The target is an HTH luxR-type domain-containing protein from unclassified Candidatus Gastranaerophilales.

Target sequence: MATKLTKREFDILMRACWSDADTANQLNLAPTTVRNYWVALFRKLQVNNKAMAAIKAMRLGLISIYHFII

Starting nanobody, numbered sequentially along the chain: QVQLVESGGGLVQAGGSLRLACIASGRSSDIVAAAWFRQAPGKEREFVAAIRLIVGRTYYGESVKGRFTISRDNAKNTVYLQMNRLKPEDTAVYFCAADNAYLIDPDNPKDYDFWGQGTQVTVSS

A model of the two together, with the target as the first chain:
Amino acid sequence: MATKLTKREFDILMRACWSDADTANQLNLAPTTVRNYWVALFRKLQVNNKAMAAIKAMRLGLISIYHFII
Amino acid sequence: QVQLVESGGGLVQAGGSLRLACIASGRSSDIVAAAWFRQAPGKEREFVAAIRLIVGRTYYGESVKGRFTISRDNAKNTVYLQMNRLKPEDTAVYFCAADNAYLIDPDNPKDYDFWGQGTQVTVSS
Repeated sequence: MATKLTKREFDILMRACWSDADTANQLNLAPTTVRNYWVALFRKLQVNNKAMAAIKAMRLGLISIYHFII
Repeated sequence: QVQLVESGGGLVQAGGSLRLACIASGRSSDIVAAAWFRQAPGKEREFVAAIRLIVGRTYYGESVKGRFTISRDNAKNTVYLQMNRLKPEDTAVYFCAADNAYLIDPDNPKDYDFWGQGTQVTVSS
């Protein structure tokens, strides 16, 4: 049952405003790995893009606007 | 690797108040979700309250909303449940639960990996 976000998924979500390449670089990951984390996040949050993921996560109370990294 | 210990349970008259504490130890710095559940004899475990520790958002079961308050003290790795205007129906074993992942549904007991042993609360009329 995939009703939780992992710590790494949360790290990715915090960088919703960044490109996958910049996210990958800061987190020491491959860009394809970052994309795979977004696929998991989209499935868990039942959304299909980063903007909707950010909004849904804020509405659920998982994150506040101040926790996003800009 | 995380241990949760509840305290503050006991016997109290109807209308009274109790404050439960849940103290986390071990690798507790990774905990991001905490909750209280309760179970009366012969009944299913019932959600009482939850808190998302990072943002501080709280959630309450309908039967306790307005009477109970969940709060945290991050410096002490402690989560509290303030229980006011207690009723005999609140009599139960109260369990602290916690998790190191970000729960989509904070009221689902199956999502919490760490559990205390429980503390008895008895409310007499």

All structures and changes in binding described here are computed predictions rather than measurements.

## Variant 1: D113P

For this binder, D113P is predicted to hinder binding severely. D113, in CDR3, forms a salt bridge with target K4, whereas proline makes no lasting contact with the target. Losing the charge pair probably explains the drop, although proline may also distort the loop. The starting design remains the running best.

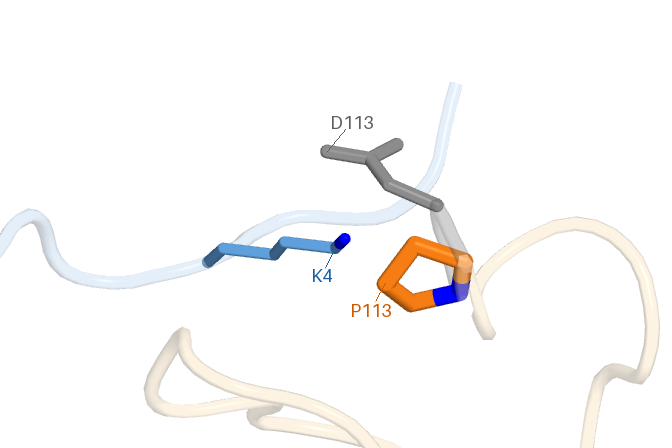
D113P beside target K4, with the old side chain in gray, the new one in orange and the target in blue. These views use one predicted model apiece and draw its polar contacts as dashes; the discussion ignores those that don't recur across predictions.

## Variant 2: A101Q

Following A101Q, the complex shows improved predicted binding. This CDR3 alanine rests against target K4. The longer glutamine keeps that contact and also reaches target T6, so the gain plausibly comes from covering more of this target loop. A101Q is carried forward into the running best.

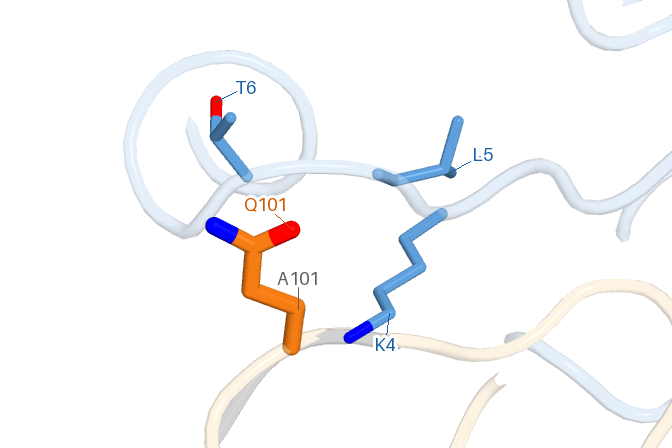
A101Q with target K4, L5 and T6.

## Variant 3: L103S

Modelling suggests that, with L103S, the binder loses much of its affinity. In the running best, this CDR3 leucine lies against target K4; with serine, the binder cannot be placed reliably. Lysine has a hydrocarbon stem beneath its charged tip, and a small polar residue may cover it poorly. Leucine stays.

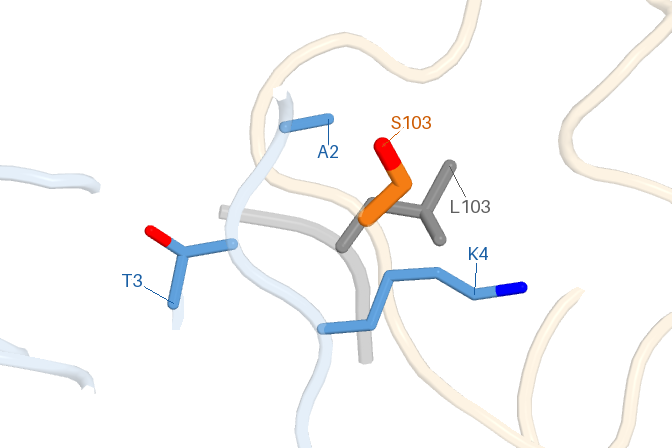
L103S with target A2, T3 and K4.

## Variant 4: D99I

As for D99I, the binder is expected to end up binding far worse. D99, in CDR3, both touches target K4 and forms a salt bridge with it. Isoleucine preserves only the packing. Binder D113 also loses its bridge to K4, and binder Q101 its contact with target T6, suggesting that D99 helps organize its surroundings. The mutation is dropped.

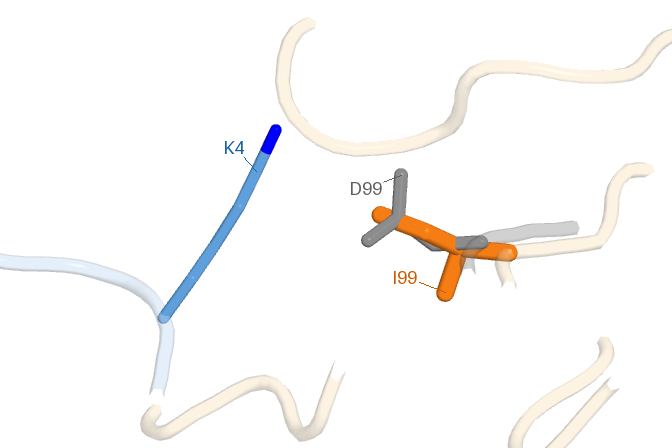
D99I beside target K4.

## Variant 5: R52Y

The R52Y variant, modelled with the target, appears to be a much weaker binder. R52, in CDR2, hydrogen-bonds to the backbone of target L60 and G61 and lies against G61 and L62. Tyrosine yields no dependable bound arrangement. Its rigid ring probably cannot reproduce the way a flexible arginine donates hydrogen bonds at this helix end, and R52 is kept.

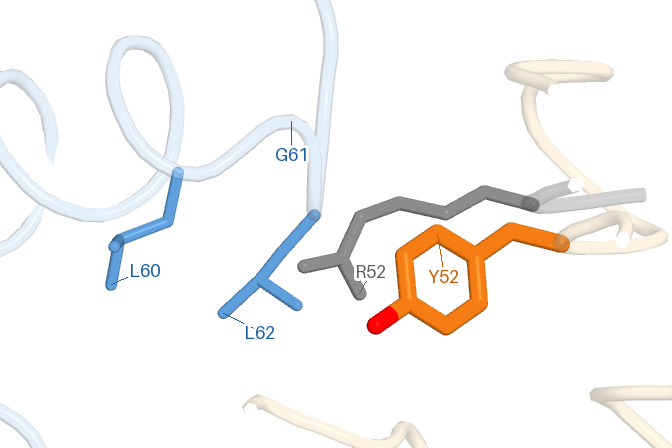
R52Y with target L60, G61 and L62.

## Variant 6: D99N

D99N greatly hinders this binder's predicted binding. Asparagine only grazes target K4, and the salt bridge disappears. Elsewhere, binder D111 gains packing against K4, while binder Y102 loses packing against target L5. Because asparagine is close to aspartate in size and shape, the result points to the negative charge as the important property. D99 stays.

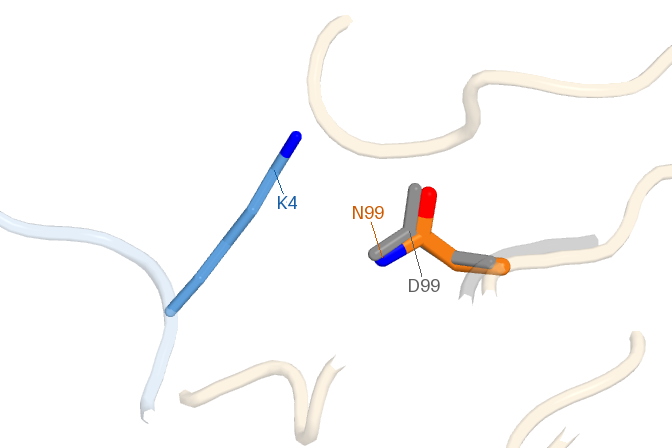
D99N beside target K4.

## Variant 7: L103V

Following L103V, computed binding is essentially unchanged. Valine sits against target K4 as leucine does, and binder D111 adds packing on the same lysine. Set beside the serine result, this suggests that position 103 needs hydrophobic character but tolerates a shorter side chain. With no clear gain, the running best keeps leucine.

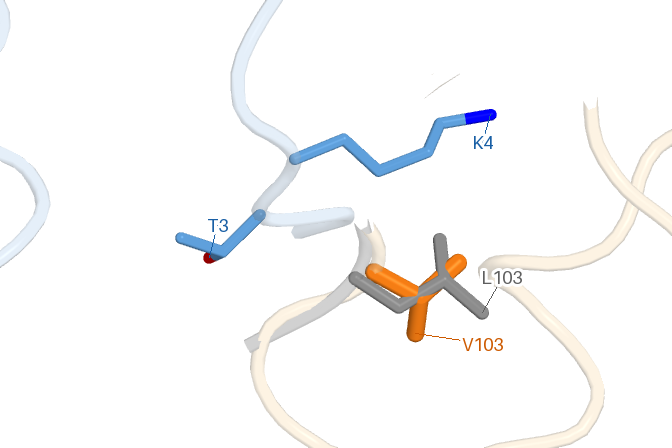
L103V with target T3 and K4.

## Variant 8: R52N

Modelling suggests that R52N costs the binder affinity. Asparagine retains a hydrogen bond to the backbone of target G61, but gives up the bond to L60 and the packing against G61 and L62. A short polar side chain apparently does part of arginine's job, which would explain a milder loss than with tyrosine. Arginine is retained.

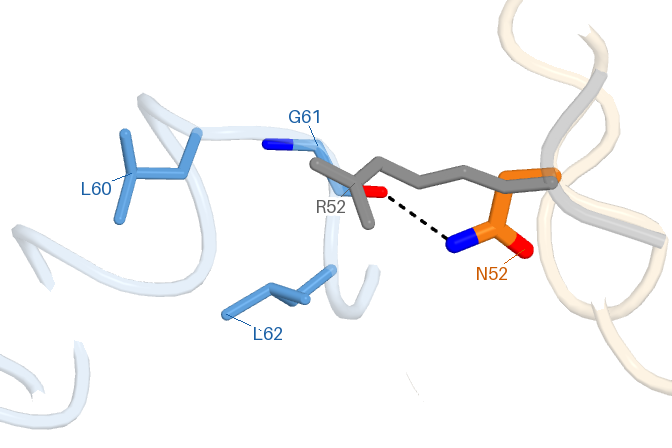
R52N with target L60, G61 and L62.

## Variant 9: Y59R

With Y59R, the binder is predicted to bind about as well as before. The CDR2 tyrosine hydrogen-bonds to the backbone of target L60, which arginine merely brushes. Binder D111 gains contact with target T3, and binder Y102 loses packing against target L5. The hydrogen bond may contribute little, or these shifts may offset its loss. Y59 remains.

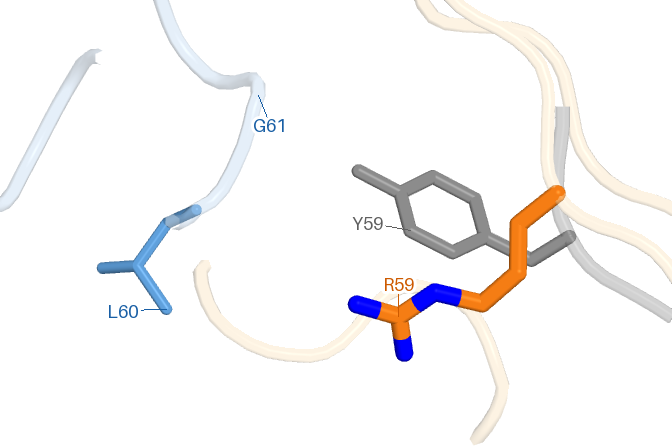
Binder mutation Y59R with target L60 and G61.

## Variant 10: Y102R

Modelled in the complex, the Y102R variant seems a far weaker binder. Y102, in CDR3, nestles against target L5, K7 and F10, and its backbone hydrogen-bonds to that of L5. Arginine keeps the bond but packs only against F10. Binder D99 and Q101 also lose their packing against target K4 and T6, respectively. An aromatic ring likely suits this patch better than a positive charge near K7, and tyrosine stays.

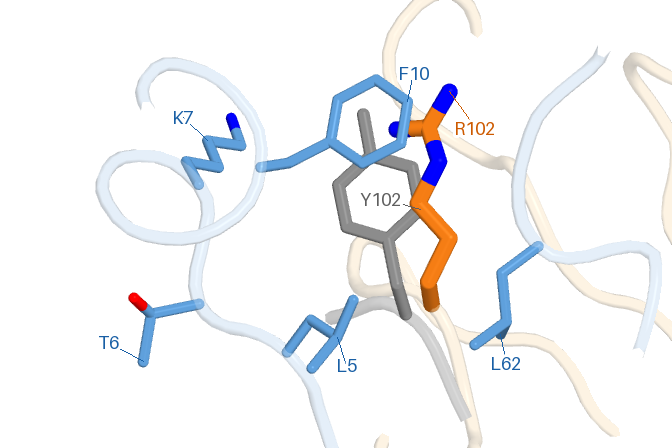
Y102R with target L5, T6, K7, F10 and L62.

## Variant 11: D99W

For this binder, D99W is predicted to be very damaging to binding. Aspartate pairs with target K4, whereas the tryptophan variant has no reliably predicted position on the target. Bulk may add to the problem, but all the replacements tried at position 99 share the loss of negative charge. The running best is unchanged.

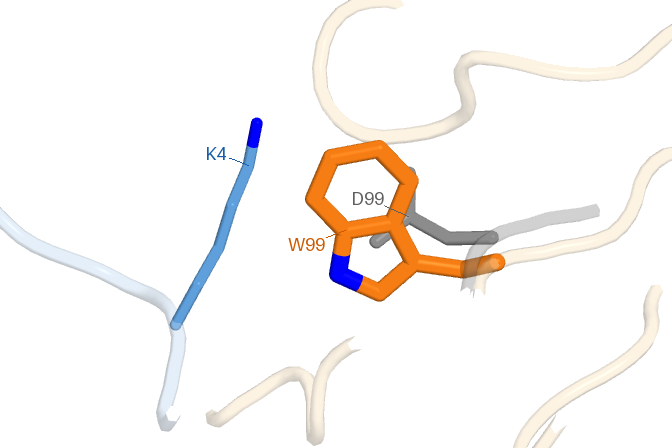
D99W beside target K4.

## Variant 12: Q101E

After Q101E, the complex shows stronger computed binding. Glutamate touches target K4 and T6 just as glutamine does. Binder D111 gains packing against target T3, while binder D99 and Y102 lose theirs against target K4 and L5, respectively. These contacts do not clearly explain the gain. Attraction to the nearby lysine is plausible, although no new salt bridge appears. E101 joins the running best.

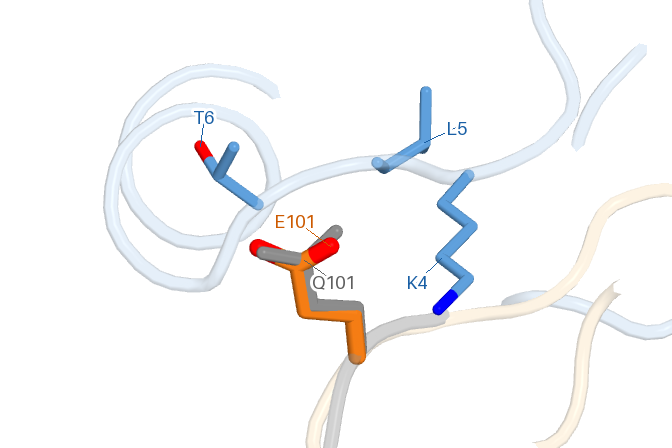
Q101E with target K4, L5 and T6.

## Variant 13: N100E

Modelling indicates that the binder roughly retains its affinity upon N100E. Asparagine and glutamate alike make only glancing contact with target K7 from this CDR3 position. Placing an acid near a lysine is apparently not enough by itself, and the mutation is not carried forward.

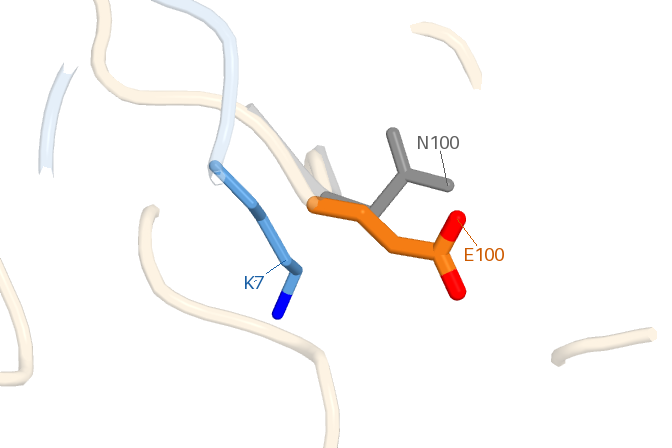
N100E beside target K7.

## Variant 14: R57N

As for R57N, predicted binding ends up much as before. The CDR2 arginine leans on target G61, while asparagine hydrogen-bonds to that residue's backbone. The interactions may be of similar worth, and the running best keeps R57.

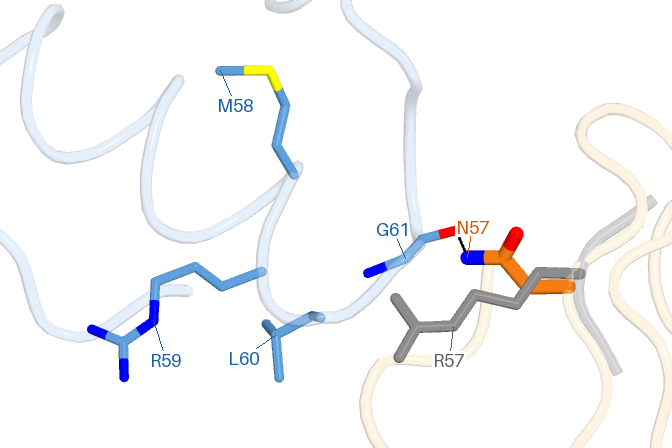
R57N with target M58, R59, L60 and G61.

## Variant 15: Y102D

The Y102D variant is seemingly a much poorer binder when modelled with the target. In the running best, tyrosine lies against target K7 and F10 and shares a backbone hydrogen bond with L5. Aspartate leaves the binding geometry uncertain. Since both positive and negative replacements fare badly, the broad ring surface is probably what matters. Y102 stays.

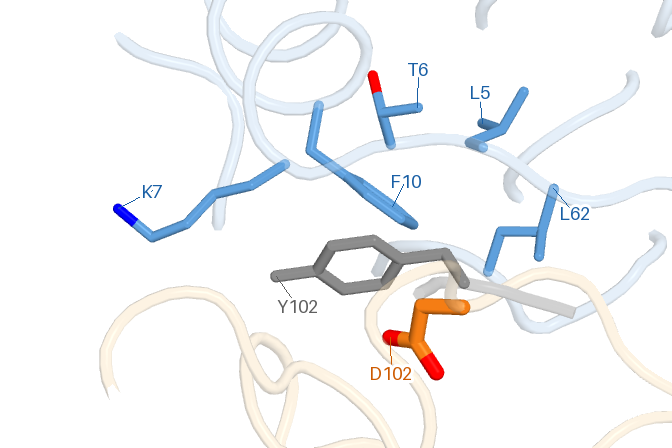
Y102D with target L5, T6, K7, F10 and L62.

## Variant 16: I54F

For this binder, I54F is predicted to help binding. The CDR2 isoleucine scarcely reaches target H67, whereas phenylalanine settles against target F10, M14 and H67. Binder D99 also regains packing against target K4. The larger ring likely fills a mostly nonpolar space between these helical residues, and the mutation is kept.

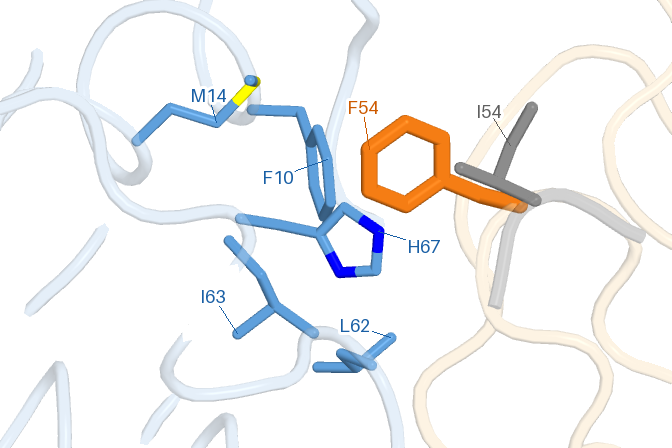
I54F with target F10, M14, L62, I63 and H67.

## The resulting design

The best design overall carries I54F and A101E, the latter reached by way of glutamine. It is predicted to bind far better than the starting nanobody, and its interface is modelled with confidence.

Final sequence: QVQLVESGGGLVQAGGSLRLACIASGRSSDIVAAAWFRQAPGKEREFVAAIRLFVGRTYYGESVKGRFTISRDNAKNTVYLQMNRLKPEDTAVYFCAADNEYLIDPDNPKDYDFWGQGTQVTVSS

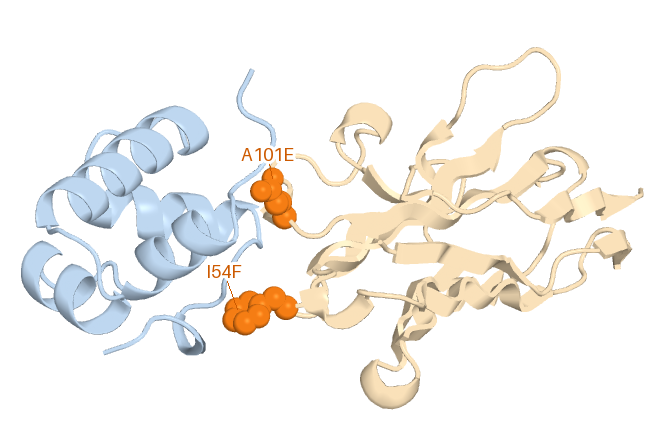
The final complex, with the target in pale blue, the binder in pale orange and the changed side chains, F54 and E101, as orange spheres.

## What the target wants

The predictions favor a CDR3 that surrounds target K4 with acidic and nonpolar groups: aspartates at 99 and 113 for salt bridges, glutamate at 101 reaching target T6, and leucine or valine at 103. They also favor aromatic rings near target F10, with tyrosine at binder position 102 and phenylalanine at 54, and arginine at 52 to meet the target backbone around L60.

Binder positions 57, 59 and 100 tolerate the substitutions tried, without predicted benefit. Binder D30, V55, I104 and D111 also contact the target, but their preferences are untested. The changes to avoid, according to the predictions, are removing the acid at 99, placing proline at 113, making 103 small and polar, trading the ring at 102 for a charge, and replacing R52 with a shorter or aromatic side chain.